The starting design was a 64-residue minibinder that lay against a PAS domain-containing protein from Dongia, mainly through its fourth helix, with help from its third. All structures and binding effects described here were computed, and none was measured.

Target: MTAWADLSRSRSARVKALDAWWQSCAGDSLPDRADFDPSTFTPLLPFLLLSEVEQPFRLRYRLIGTAVRDVAGSNFAGRYLDEILPNSAEEEPWLDHYHTAYETARPLYGSCRIRTLSGGHTEYEFGIWPLGHRQGAHQDVAPIGAEAVRQFIGLEDYGDWRGRVRPLRDELADWQYALQAGAGATAPRLPR

Starting binder: MKLSYEERKEQVLKLLSENYSEEEIKKIVENKKFFKNLIDLWQKMEPQEIVDIAEQYLVWISLQ

Co-folded model of the target and the binder:
């Protein structure tokens, strides 16, 4: 697994679309969950994650997209990240990634390797974006920094994770969806 | 096959009625932009993808 802070290394059209939203909302304060309009990003919804951040840093999932649930083999909404990640060397360092994005109050992007049903591996791209909380007037807006981070919105782009033919993406061209059909981009499933 | 907007709307509503309660469908239809998106996606996606999108929308609004 590799993570990076510069979007220019990302190839996923889904990651790029959500990042454009985050950048358009970011300013003197972090974007708020309420700034996200699911009707603007309707095809992305199955790939989303939403989490809450506690002080001191601990992350609990609130929403797990149906694509994420299917790939993971379980719906871990309501559970803490540190409770669902084994300490094995085979797992991705998600806790470290979320902690980095929390400390910097900046997005983090990357790629993650997952096992396919055939026992091989494929990669997917991801992003994690820090969110704040608006509590009304300007006086309630926290300065950007770790203390302002209240939530994360995440996206995991599995490509054609259900084996759908990539030509359907052409009918959704406004999403600039990355085609991965030549890389075994049927929706990868972890061996259970 | 070229379905009218009203025909696509009827087919989406039938799909939603097979998967969601009347109360849940009311929440979907109340967001006119989101509901229009489902109608526009009809026949561009598999029916199960439309059901999945609606599920995630319902979960998203429940967290507000």
């Amino acid at each position: 697994m590799t993570a990076w802070a510069d979007l220019s290394r990302s190839r996923s059209a889904r990651v790029k679309a959500l990042d454009a939203w985050w950048q358009s909302c970011a300013g003197d304060s972090l974007p708020d969950r309420a700034d996200f309009d699911p009707s603007t990003f309707t095809p992305l919804l199955p790939f989303l994650l939403l989490s809450e951040v506690e002080q001191p840093f601990r992350l609990r999932y609130r929403l797990i997209g149906t694509a994420v649930r299917d790939v993971a083999g379980s719906n871990f909404a309501g559970r803490y990240l540190d409770e669902i990640l084994p300490n094995s060397a085979e797992e991705e360092p998600w806790l470290d990634h979320y902690h980095t994005a929390y400390e910097t109050a900046r997005p983090l992007y990357g790629s993650c390797r997952i096992r396919t049903l055939s026992g091989g591996h494929t990669e997917y791209e991801f992003g994690i974006w820090p969110l704040g909380h608006r509590q009304g007037a300007h006086q309630d807006v926290a300065p950007i920094g770790a203390e302002a981070v209240r939530q994360f919105i995440g996206l995991e782009d599995y490509g054609d994770w259900r084996g759908r033919v990539r030509p359907l993406r052409d009918e959704l061209a406004d999403w600039q969806y990355a085609l991965q059909a030549g890389a075994g981009a049927t929706a990868p499933r972890l061996p259970r | 096959m070229k379905l009218s907007y009203e025909e696509r709307k009827e087919q989406v509503l039938k799909l939603l009625s097979e998967n969601y309660s009347e109360e849940e469908i009311k929440k979907i239809v109340e967001n006119k932009k989101f509901f229009k998106n489902l109608i526009d996606l009809w026949q561009k996606m598999e029916p199960q993808e439309i059901v999945d999108i609606a599920e995630q929308y319902l979960v998203w609004i429940s967290l507000q």

On the binder's fourth helix, Trp60 nestled among the target's Arg33, Phe36, Pro38, Leu50, Leu63 and Ile153, while Asp52 and Glu55 formed salt bridges with target Arg162 and Arg69, respectively. From the third helix, Lys33, Phe34 and Asn37 met the target's surface around Ser39 and Thr42.

The first design changed binder Glu49 to Trp and was predicted to bind about as well as the start. The glutamate had no steady contact, whereas the indole reached target Phe47 and Trp161. That extra packing brought no evident gain, and Glu49 stayed.

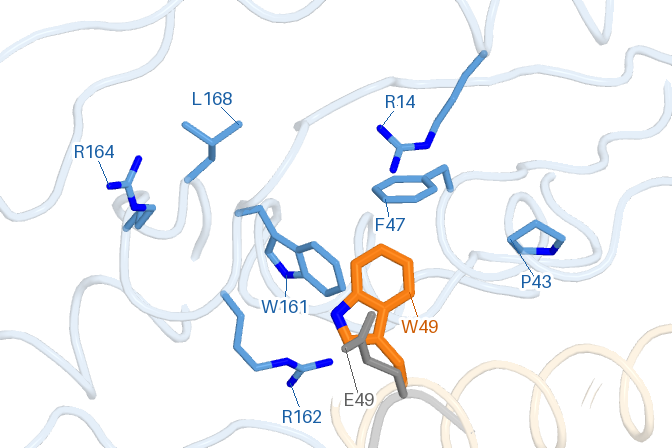
Glu49 to Trp near target Phe47 and Trp161, with the old side chain gray, the new one orange and target residues blue. Each close-up shows one of several predicted models, with close polar atoms joined by dashes; the description keeps to bonds found in a majority of the models.

Tyr57 to Pro was expected to reduce affinity sharply. The tyrosine had rested on target Pro38; with proline, the binder could not be placed reliably. Lacking a backbone amide hydrogen, proline probably disrupted the main binding helix.

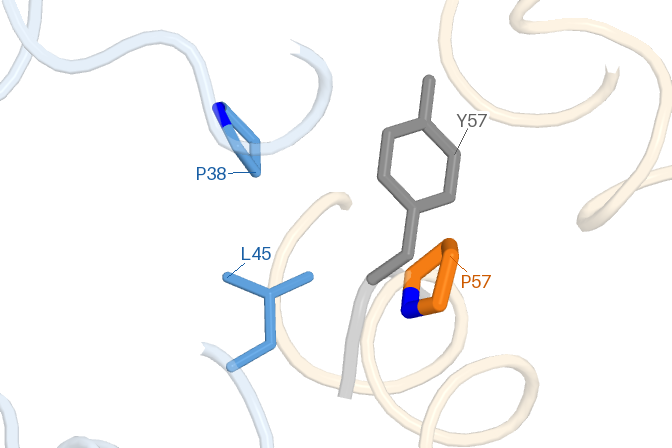
Tyr57 to Pro, with target Pro38 and Leu45.

Lys44 to Ser left predicted affinity essentially unchanged. Neither side chain at this loop position engaged the target consistently.

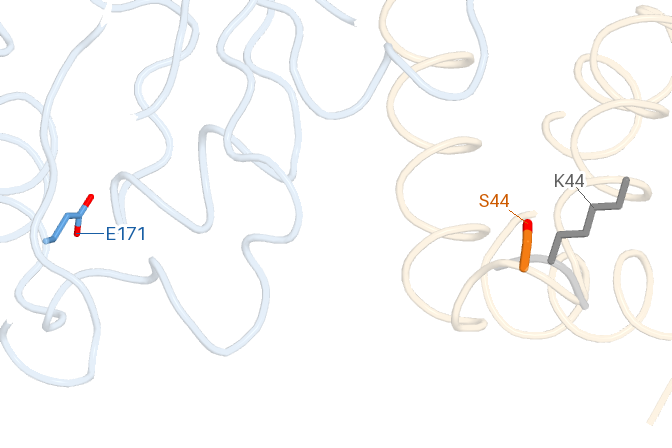
Lys44 to Ser, with target Glu171.

Phe34 to Val together with Asn37 to Asp was predicted to bind better. Valine kept the contact with target Ser39 but no longer reached Thr42. Aspartate retained the hydrogen bond to Thr42 and lost the one to the Ser39 backbone. Elsewhere, binder Tyr57 gained target Ser39 and Trp60 gained Leu48, while binder Lys33 and Leu63 gave up contacts. The helices may have settled more comfortably, though neither substitution could be credited alone. This became the working design.

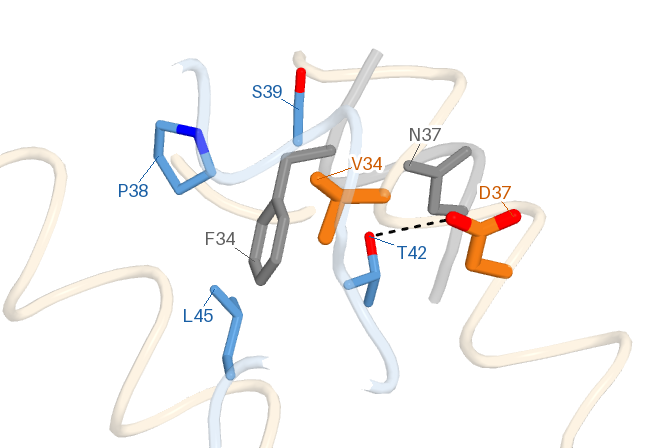
Phe34 to Val and Asn37 to Asp, with target Ser39 and Thr42.

Changing Asp52 to Thr and Glu55 to Asp was expected to reduce affinity greatly. Threonine touched target Pro46 and removed a like charge near Asp70, but held Arg162 by a hydrogen bond in place of a salt bridge. The shorter acid at 55 no longer reached target Arg69. Losing both ion pairs was the likely cost.

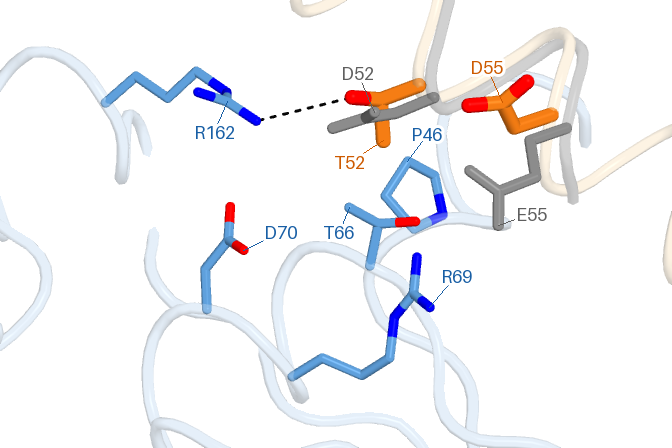
Asp52 to Thr and Glu55 to Asp, with target Arg69, Asp70 and Arg162.

With Asn19 changed to His, predicted binding stayed about level. This first-helix position lay away from the target with either residue.

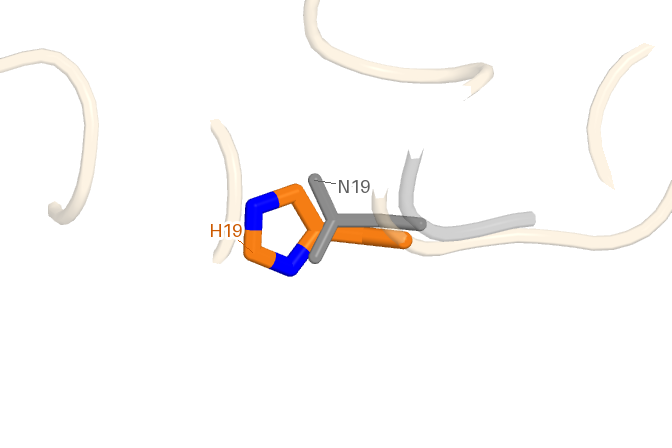
Asn19 to His, with no target residue close enough to be drawn.

Gln56 to Met also made little difference to expected affinity. Methionine, similarly long and flexible, preserved the packing against target Leu45, Gly65 and Thr66 and added Leu63. However, binder Trp60 slipped from target Leu48 and Leu50, perhaps cancelling any benefit. The working design kept glutamine.

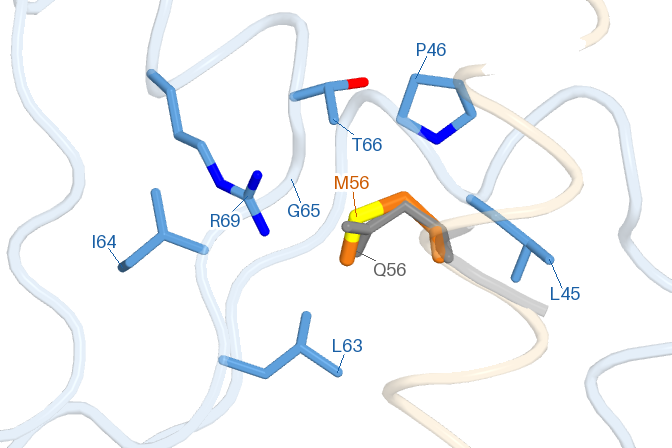
Gln56 to Met, with target Leu45, Leu63, Gly65 and Thr66.

A design combining Lys33 to Ser with Leu63 to Gln was predicted to bind far worse. Serine hydrogen-bonded to the backbone of target Ser39, where lysine had packed. Glutamine touched target Arg33 and Leu63 and hydrogen-bonded to Arg62, but leucine's backbone bond to Arg33 disappeared. The new polar contacts may have been poor compensation for the lost hydrocarbon surface, though the responsible substitution remained unclear.

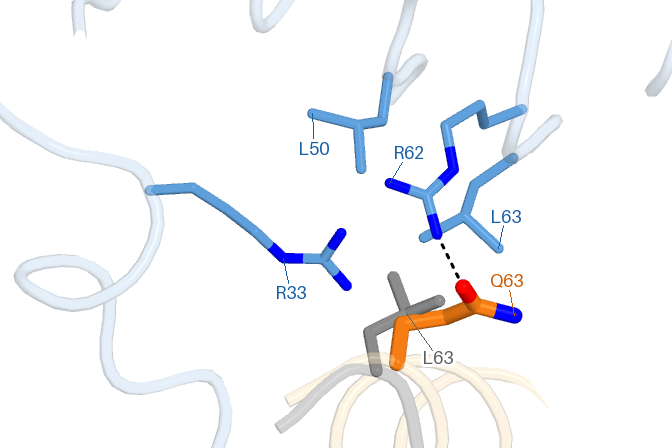
Leu63 to Gln, with target Arg33, Arg62 and Leu63.

Val59 to Lys was expected to enhance affinity. Like valine, lysine packed against target Leu63, although it brought a positive charge near Arg69. The gain plausibly came from the end of the helix, where binder Leu63 now leaned on target Arg33 and Leu63, and the Gln64 backbone hydrogen-bonded to Arg33. Lys59 joined Val34 and Asp37 in the working design.

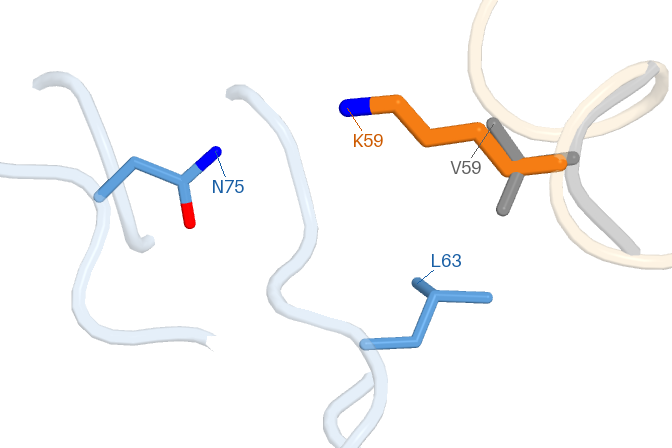
Val59 to Lys, with target Leu63 and Asn75.

Ile53 to Phe, paired with Lys59 to Arg, was predicted to bind much worse. The ring added target Pro43 to isoleucine's partners, Thr42 and Pro46, and arginine added Arg192 to Leu63. Yet binder Lys33 lost its hydrogen bond to target Ser39, and Gln64 its bond to Arg33. The added bulk may have unseated both ends of the interface.

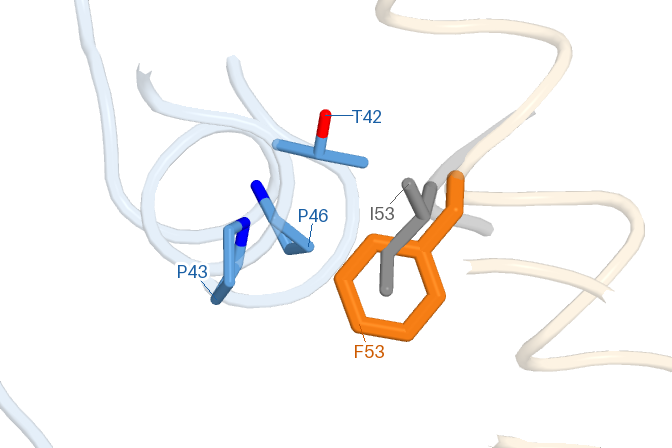
Ile53 to Phe, with target Thr42, Pro43 and Pro46.

Phe35 to His with Tyr57 to Phe had no appreciable effect on predicted affinity and was not retained. Position 35 made no steady contact either way, and phenylalanine sat on target Pro38 as tyrosine had.

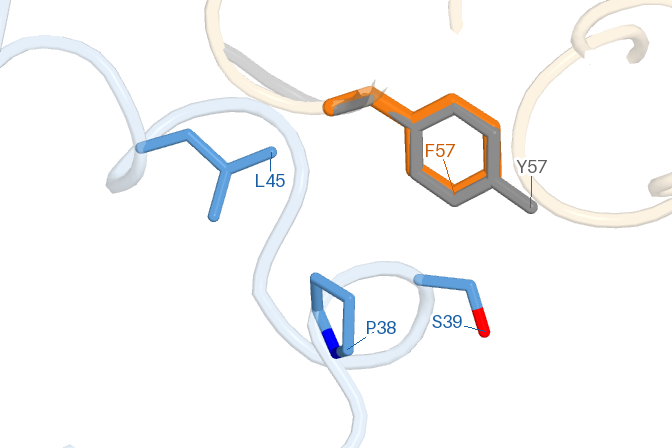
Tyr57 to Phe, with target Pro38, Ser39 and Leu45.

For Glu55 to Asp with Tyr57 to His, affinity was expected to fall steeply. The shortened acid paired with target Arg192 instead of Arg69, and histidine left Pro38 and only grazed Leu45. Binder Leu63 and Gln64 also let go of target Arg33. Both designs containing Asp55 had lost the Arg69 bridge, suggesting that glutamate's reach mattered, although each carried a second substitution.

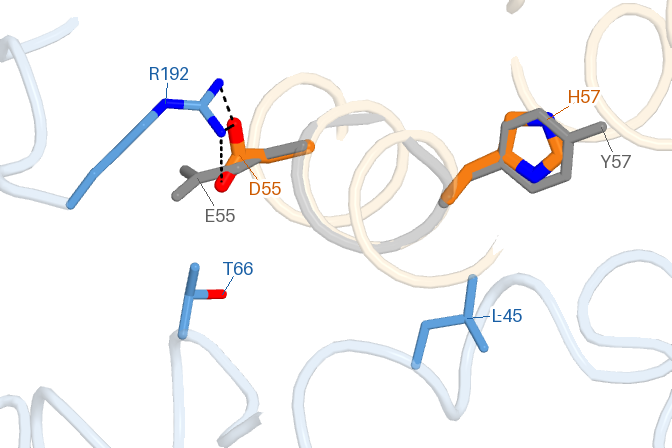
Glu55 to Asp and Tyr57 to His, with target Leu45, Thr66 and Arg192, and the old binder laid onto the new pose.

Tyr57 to Phe on its own was predicted to bind much like the working design, which kept tyrosine. The ring still covered target Pro38, so the hydroxyl appeared dispensable.

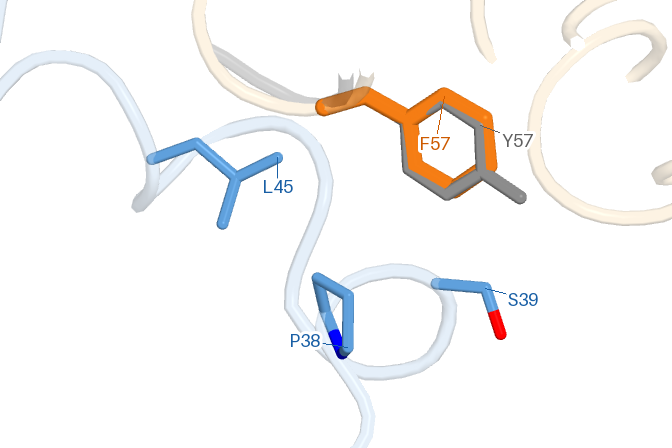
Tyr57 to Phe, with target Pro38, Ser39 and Leu45.

Leu63 to Lys was expected to reduce affinity. Leucine had packed against target Arg33 and Leu63, whereas lysine merely brushed Arg33. Binder Trp60 also traded its packing on that arginine for a backbone hydrogen bond. A charged side chain seemed ill suited to a spot between a leucine and an arginine.

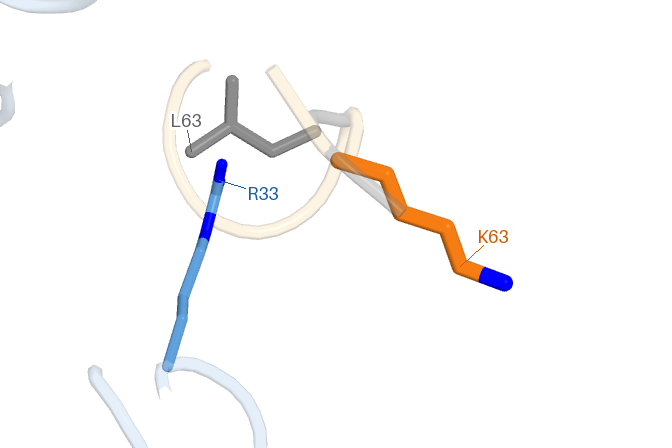
Leu63 to Lys, with target Arg33, and the old binder laid onto the new pose.

The design changing Ile53 to Trp was predicted to bind far worse. The indole kept target Thr42 and Pro46, added Pro43 and hydrogen-bonded to the Thr42 backbone, while the bond to target Arg33 moved from binder Gln64 to Leu63. These contacts did not explain so large a drop. Together with the phenylalanine design, though, it suggested too little room for an aromatic ring.

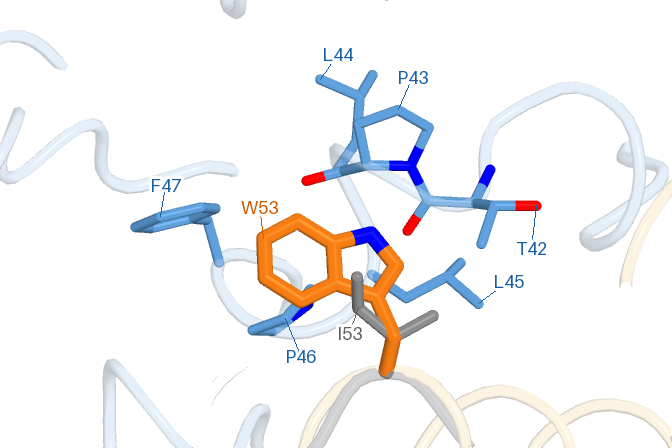
Ile53 to Trp, with target Thr42, Pro43 and Pro46.

Gln56 to Leu with Ile61 to Val lowered expected affinity. Leucine exchanged target Thr66 for Leu63, and valine lost isoleucine's faint contact with Pro38. The binder shifted, giving Asp52 new contacts but pulling Trp60 off target Leu48 and breaking Lys33's bond to Ser39. Since methionine had been tolerated at 56, loss of polarity alone was an unlikely cause.

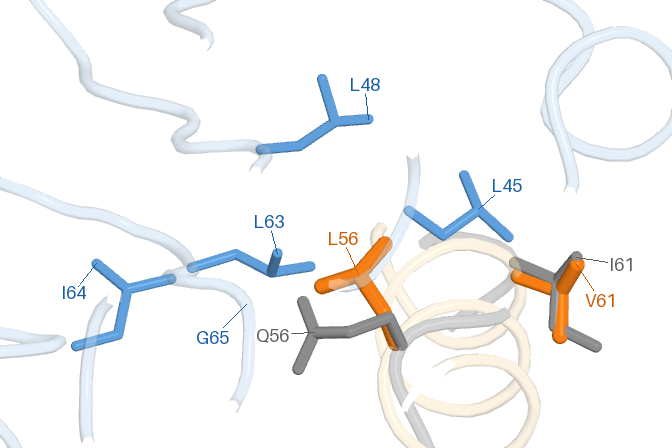
Gln56 to Leu and Ile61 to Val, with target Leu45, Leu63 and Gly65, and the old binder laid onto the new pose.

Asp37 to Val combined with Lys59 to Arg was predicted to bind much worse. Valine touched target Thr42 and Pro43 but could not supply aspartate's hydrogen bond, while arginine stayed on Leu63. The binder moved, and both Asp52 and Glu55 lost their salt bridges. The bond to Thr42 may have helped position it, but arginine's share of the effect was not isolated.

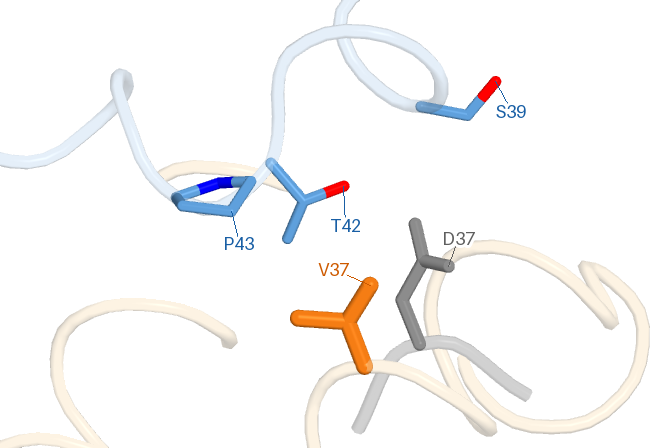
Asp37 to Val, with target Ser39, Thr42 and Pro43.

The best design overall carried Phe34 to Val, Asn37 to Asp and Val59 to Lys. It was predicted to bind better than the start, with a confidently modelled interface.

Final binder: MKLSYEERKEQVLKLLSENYSEEEIKKIVENKKVFKDLIDLWQKMEPQEIVDIAEQYLKWISLQ

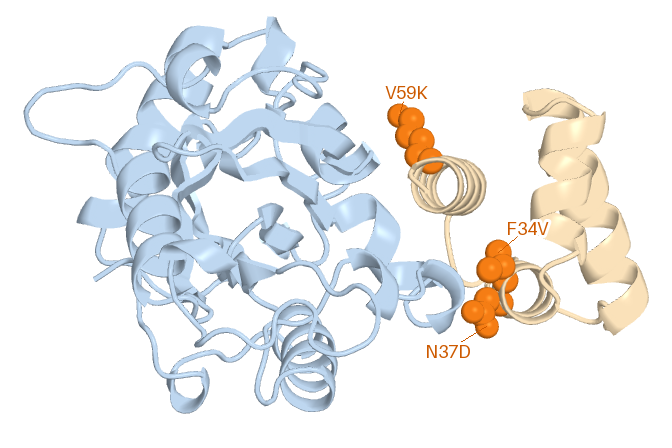
The final complex, with the target pale blue, the binder pale orange and side chains differing from the start as orange spheres.

For this target, the predictions favored an unbroken fourth helix seating Trp60 in the largely hydrophobic pocket around target Phe36, Leu48, Leu50 and Ile153, although that tryptophan was never substituted. Around it, they favored tyrosine or phenylalanine at 57 over target Pro38, glutamine or methionine at 56, isoleucine at 53, and Lys59 and Leu63 against target Leu63. The preferred polar anchors were binder Asp52 and Glu55, facing target Arg162 and Arg69, and a hydrogen-bonding side chain at 37 for target Thr42, best as aspartate alongside Val34, with Lys33 on target Ser39.

The predictions argued against proline at 57, aromatic bulk at 53 and lysine at 63. On evidence from paired substitutions only, they also disfavored a shorter acid at 55, arginine at 59, glutamine at 63 and removing the polar anchors. Extra contacts alone did not reliably improve predicted binding.